The binder, a nanobody, covered a patch of β-strands on the bacterial UPF0251 protein Ana3638_07115, along with an adjoining loop and part of a helix. This surface offered backbone groups for hydrogen bonding, aromatic and aliphatic side chains for packing, and several polar or charged residues. All structures and outcomes described here were computed, and binding was never measured.

Target sequence: MPRSAKCRKVCAEFDHKVFTPEDNRLGYIVLSVDELEALRLCDLEDLEQEDAAKKMGISRGTFQRILYSGRHKTVEALCDGKGILVQGGNYEITERDCHCDFGCKRCKKQP

Starting nanobody sequence: QVQLQESGGGLEQAGDSLRLSCAASGLTVPVLAAGWFRQAPGKEREFVAYIIPSVGIPYYTNSVKGRFTISRDNAKNTVYLQMNSLKPEDTAVYYCARAVGDTIGPSESDYDYWGQGTQVTVSS

Residues are numbered sequentially along each chain, not by an antibody scheme. In the starting model, CDR3 lay along a target strand, with backbone hydrogen bonds from binder Asp102 to target Val30 and from binder Ile104 to target Tyr28. Asp102 also formed a salt bridge with target Lys73, and Leu32 of CDR1 rested on target Val30. CDR2 covered target His16, Val18, Asn24, Arg25, Tyr28 and Gln87. In each round, a script mutated the best design so far, called the template, and the variant was compared with it.

## Round 1: I104Y

With I104Y in CDR3, predicted affinity fell sharply. Ile104 had paired with the backbone of target Tyr28 while its side chain lay against Tyr28 and Val30, but the variant could not be placed on the target with confidence. A tyrosine ring was probably too bulky for a site where the two backbones ran so close.

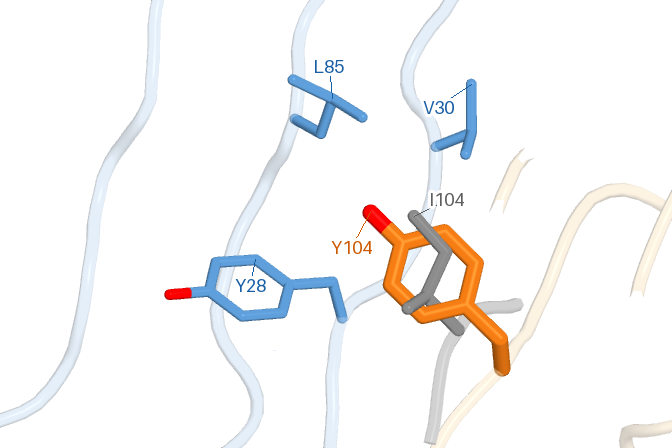
I104Y beside target Tyr28, Val30 and Leu85, with the old side chain in gray, the new one in orange and target residues in blue. Dashes in these pictures mark polar contacts in a single prediction; a bond that most other predictions lack is treated as absent in the text.

## Round 2: T103Y+D112N

Predicted affinity rose with T103Y+D112N, and this CDR3 variant became the template. Thr103 had only grazed target Tyr28 and Ile29, whereas Tyr103 packed against Ile29 and Glu76 and hydrogen-bonded to the latter. Tyrosine suited this spot, plausibly because its ring could cover a nonpolar strand residue while its hydroxyl reached an acid on the helix. Binder residue 112 had no lasting contact in either form, although this round could not separate the two mutations.

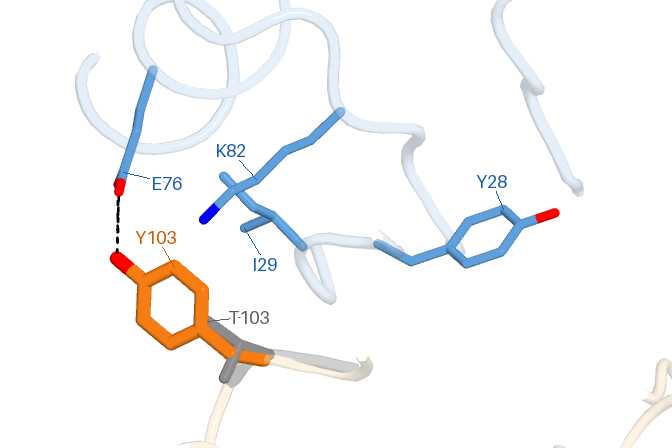
T103Y with target Tyr28, Ile29, Glu76 and Lys82.

## Round 3: P30D

P30D in CDR1 left predicted affinity about the same and was not kept. Neither proline nor aspartate engaged the target steadily, so the added charge apparently had no partner.

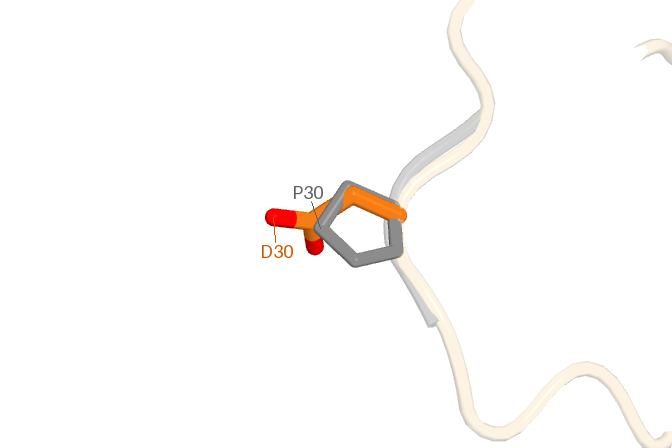
P30D, with no target residue near enough to be drawn.

## Round 4: Y103S

Y103S lowered predicted affinity. Serine merely brushed target Tyr28 and Val30, giving up the packing on Ile29 and Glu76 and the hydrogen bond to Glu76. Because binder Asn112 was still present, this comparison showed that the tyrosine itself mattered, probably through its reach and surface area.

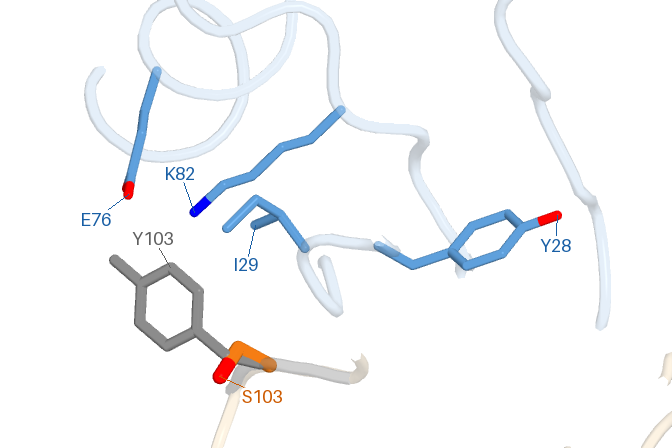
Y103S with target Tyr28, Ile29, Glu76 and Lys82.

## Round 5: S54R

The CDR2 mutation S54R brought a fall in predicted affinity. Ser54 had rested on target His16 and hydrogen-bonded to Gln87. Arginine packed against both, hydrogen-bonded to His16 and made a salt bridge with target Asp15, while binder Leu32 gained contact with Gln87. The hydrogen bond to Gln87 was gone, however. That loss, and the cost of ordering a long, flexible side chain, may have outweighed the new contacts.

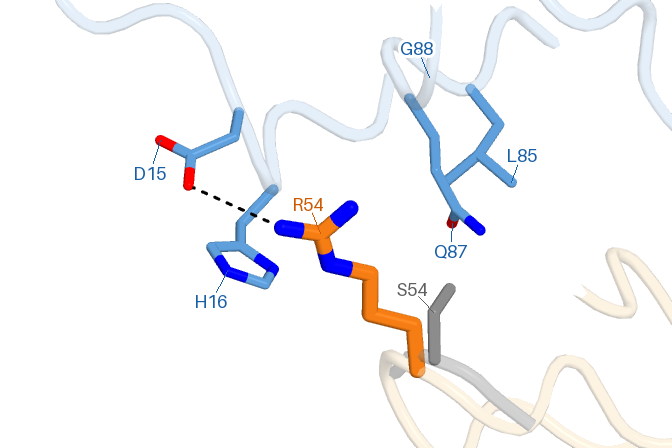
S54R among target Asp15, His16, Leu85, Gln87 and Gly88.

## Round 6: Y50L

Predicted affinity fell steeply with Y50L in CDR2. Tyr50 had touched target Gly27 and Tyr28 only lightly, yet the leucine variant had no reliable binding orientation. Such slight contacts did not explain the result. The ring may have supported the binder's own loops.

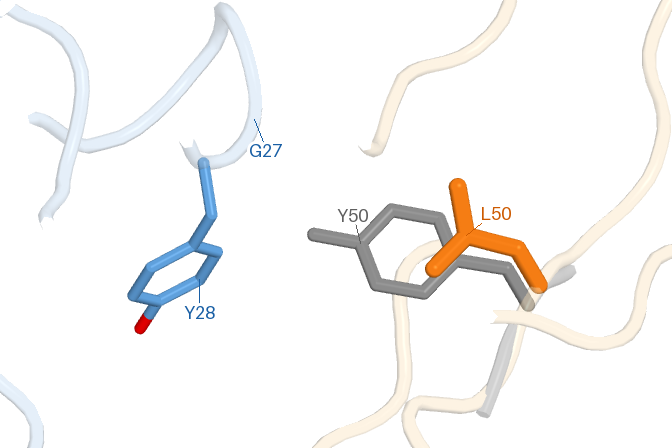
Y50L next to target Gly27 and Tyr28.

## Round 7: I104K+P106L

I104K+P106L, both in CDR3, produced a large fall in predicted affinity. In the template, Ile104 sat on target Tyr28 and Val30, and Pro106 skimmed Arg25 and Leu26. No convincing complex emerged for the variant. Lysine would have put a charge on a nonpolar patch, and losing proline could have loosened the loop, so either might have been responsible.

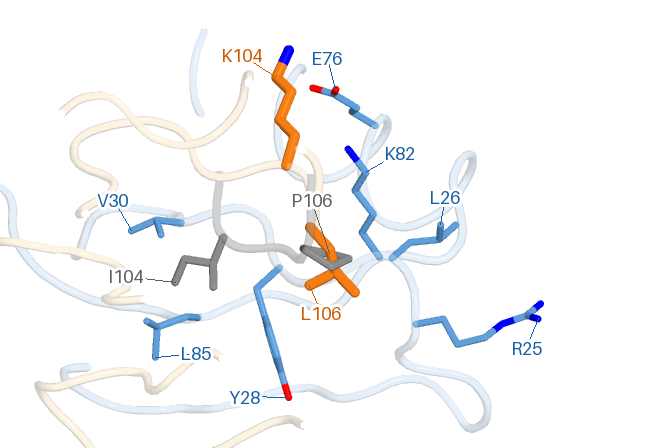
I104K+P106L laid onto the template's pose, near target Arg25, Leu26, Tyr28 and Val30.

## Round 8: I52M

I52M in CDR2 raised predicted affinity and was carried forward. Methionine lay against target Tyr28, as isoleucine had, and binder Leu32 picked up packing on target Gln87. That extra contact had also accompanied the fall in round 5, so it was a weak explanation by itself. The unbranched, sulfur-containing side chain may simply have fitted the aromatic ring better.

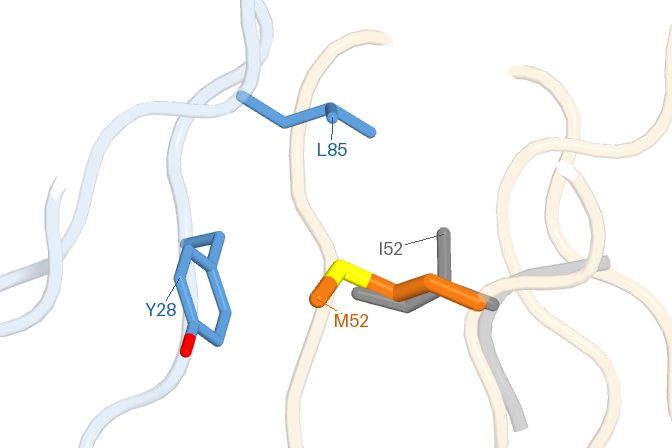
I52M with target Tyr28 and Leu85.

## Round 9: Y59Q+P106Y

When Y59Q+P106Y was introduced, predicted affinity fell far below the template's. Tyr59 in CDR2 had packed against Asn24 and Arg25 of the target loop, and Pro106 in CDR3 had lightly touched the same loop. The variant's position on the target was uncertain. Removing a flat packing surface at 59, adding bulk at 106, or both could have spoiled the fit to this loop.

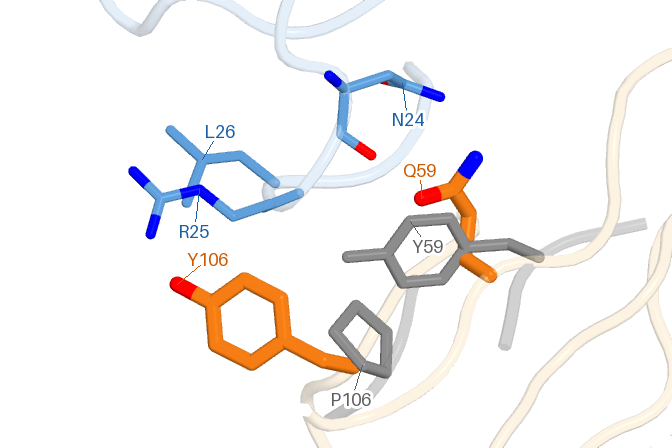
Y59Q+P106Y beside target Asn24, Arg25 and Leu26.

## Round 10: Y50G+Y103P

Y50G+Y103P sent predicted affinity down sharply. The pair removed the CDR2 ring near target Gly27 and Tyr28 and the CDR3 ring that engaged Ile29 and Glu76, leaving no well-defined complex. Proline may also have distorted the backbone between binder Asp102 and Ile104. Each tyrosine had already proved sensitive to replacement alone, but their shares in this fall were unknown.

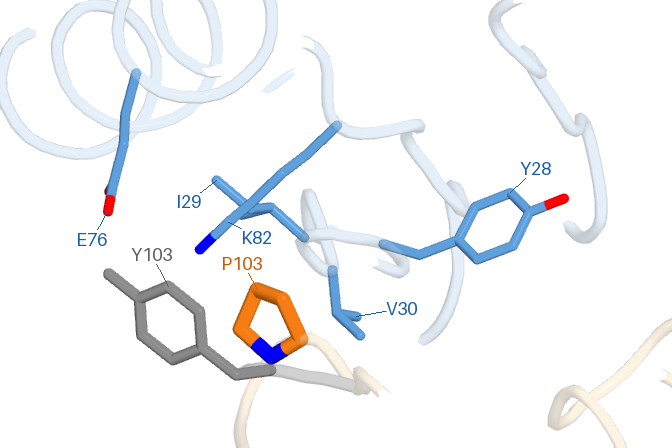
Y103P laid onto the template's pose, with target Tyr28, Ile29, Val30, Glu76 and Lys82.

## Round 11: G101V+G105S

A steep fall in predicted affinity followed G101V+G105S in CDR3. Gly101 had made only glancing contact with target Val30, as had Gly105 with target Gly27, and the variant could not be positioned reliably. These glycines flanked the segment that paired with the target strand. One or both may have allowed a tight turn or close approach that a side chain would hinder.

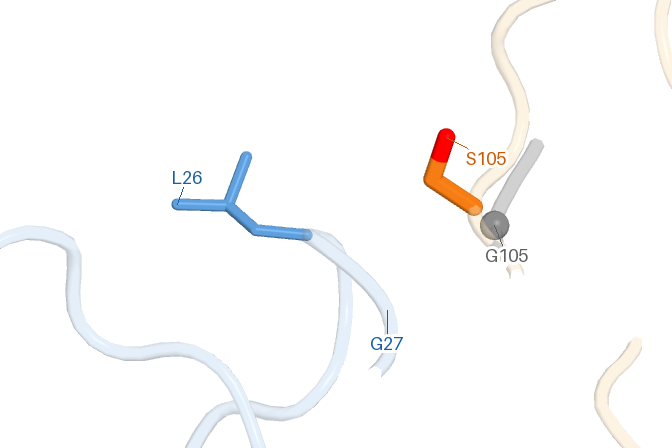
G105S laid onto the template's pose, next to target Leu26 and Gly27.

## Round 12: P30D

On the template that now carried Met52, P30D made no clear difference to predicted affinity and was set aside. Proline had no steady contact, and aspartate just reached target Gln87, apparently too lightly to matter.

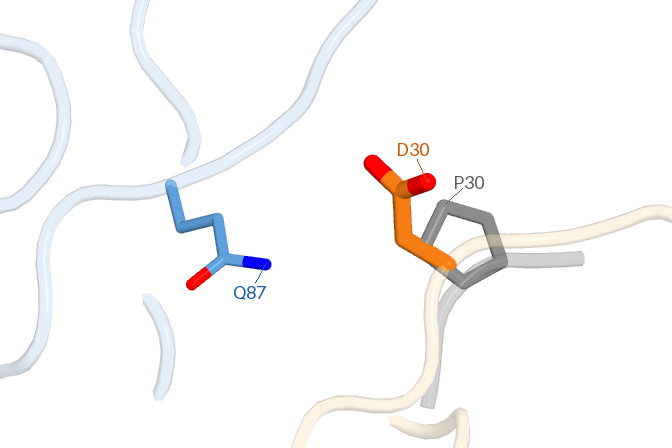
P30D with target Gln87.

## Round 13: S54V+Y103F

Predicted affinity fell markedly with S54V+Y103F. Val54 packed against target His16 and Gln87 but lacked the hydrogen bond to Gln87. Phe103 lost its hold on target Glu76 and lay against Gly27, Tyr28, Ile29 and Lys82. Elsewhere, binder Leu32 stopped packing on target Gln87, as did binder Ile104 on target Tyr28. Each mutation removed a hydroxyl, which suggested that nonpolar packing was a poor substitute for at least one of these hydrogen bonds.

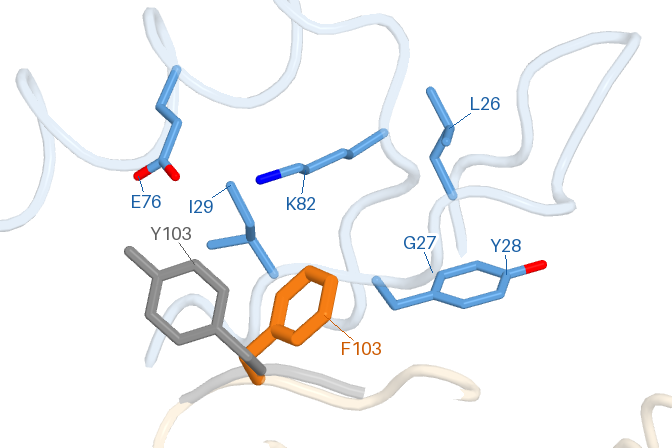
Y103F among target Leu26, Gly27, Tyr28, Ile29, Glu76 and Lys82.

## Round 14: D110L

With D110L in CDR3, predicted affinity rose, and the variant became the template. Neither aspartate nor leucine made steady contact with the target, so direct contacts did not explain the rise. Binder Val55 in CDR2 did gain packing on target Leu85, perhaps through a small shift in how the nanobody sat.

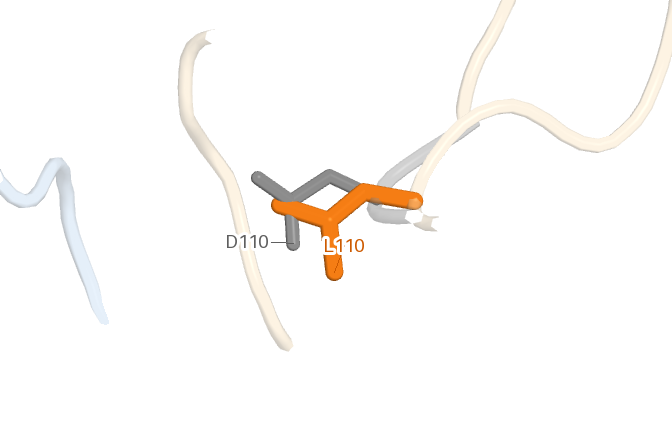
D110L, with no target residue close enough to be shown.

## Round 15: Y59F+I104K

Y59F+I104K greatly lowered predicted affinity. Tyr59 had rested on target Asn24 and Arg25, and Ile104 on Tyr28 and Val30, but the variant gave no trustworthy model of the complex. Every variant that replaced Ile104 had fared similarly, making lysine the likelier cause, although the loss of the Tyr59 hydroxyl was not tested alone.

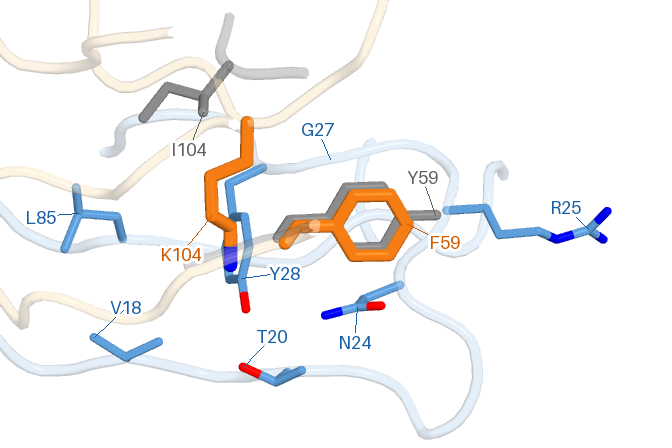
Y59F+I104K laid onto the template's pose, with target residues including Val18, Asn24, Arg25 and Tyr28.

## Round 16: P30D

Predicted affinity held roughly level when P30D was made in the Leu110 template, and the mutation was not adopted. Aspartate again grazed target Gln87 where proline had made no lasting contact, consistent with a position at the rim of the interface.

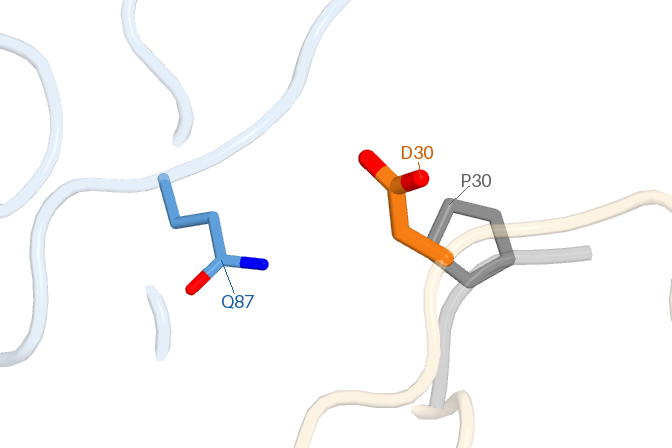
P30D beside target Gln87.

## The resulting design

The best design was that of round 14, which carried I52M+T103Y+D110L+D112N. Its predicted affinity was far above that of the starting nanobody, and its interface was modelled with moderate confidence.

Final nanobody sequence: QVQLQESGGGLEQAGDSLRLSCAASGLTVPVLAAGWFRQAPGKEREFVAYIMPSVGIPYYTNSVKGRFTISRDNAKNTVYLQMNSLKPEDTAVYYCARAVGDYIGPSESLYNYWGQGTQVTVSS

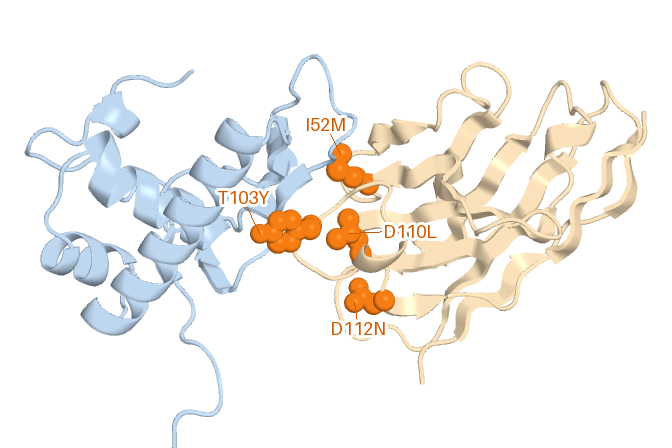
The whole final complex, with the target in pale blue, the binder in pale orange and side chains that differ from the start as orange spheres.

## What the predictions favored

The predictions favored a CDR3 that paired with the target backbone at Tyr28 and Val30. Along it, the binder had an acid at 102 facing target Lys73, a tyrosine at 103 spanning target Ile29 and Glu76, and a compact aliphatic residue at 104. In CDR2, methionine was preferred to isoleucine at 52 against target Tyr28, and a small hydrogen-bonding serine suited 54 beside target Gln87. Binder Leu32, Val55 and Ile57 covered the target's nonpolar Val30, Val18 and Leu85, and binder Tyr59 lay on the loop at Asn24 and Arg25. Positions 32, 55, 57 and 102 were never varied, so their roles rested on modelled contacts alone.

The predictions argued against a bulky ring at 104, arginine at 54, and shrinking the tyrosine at 50 or 103. Paired mutations also cautioned against a charge at 104, removing both hydroxyls at 54 and 103, and replacing Tyr59, Pro106 or the glycines at 101 and 105. Sparse contact with the target was a poor guide to which binder positions mattered: aspartate at 30 made little difference, whereas Tyr50 appeared important and leucine at 110 raised predicted affinity from outside the interface.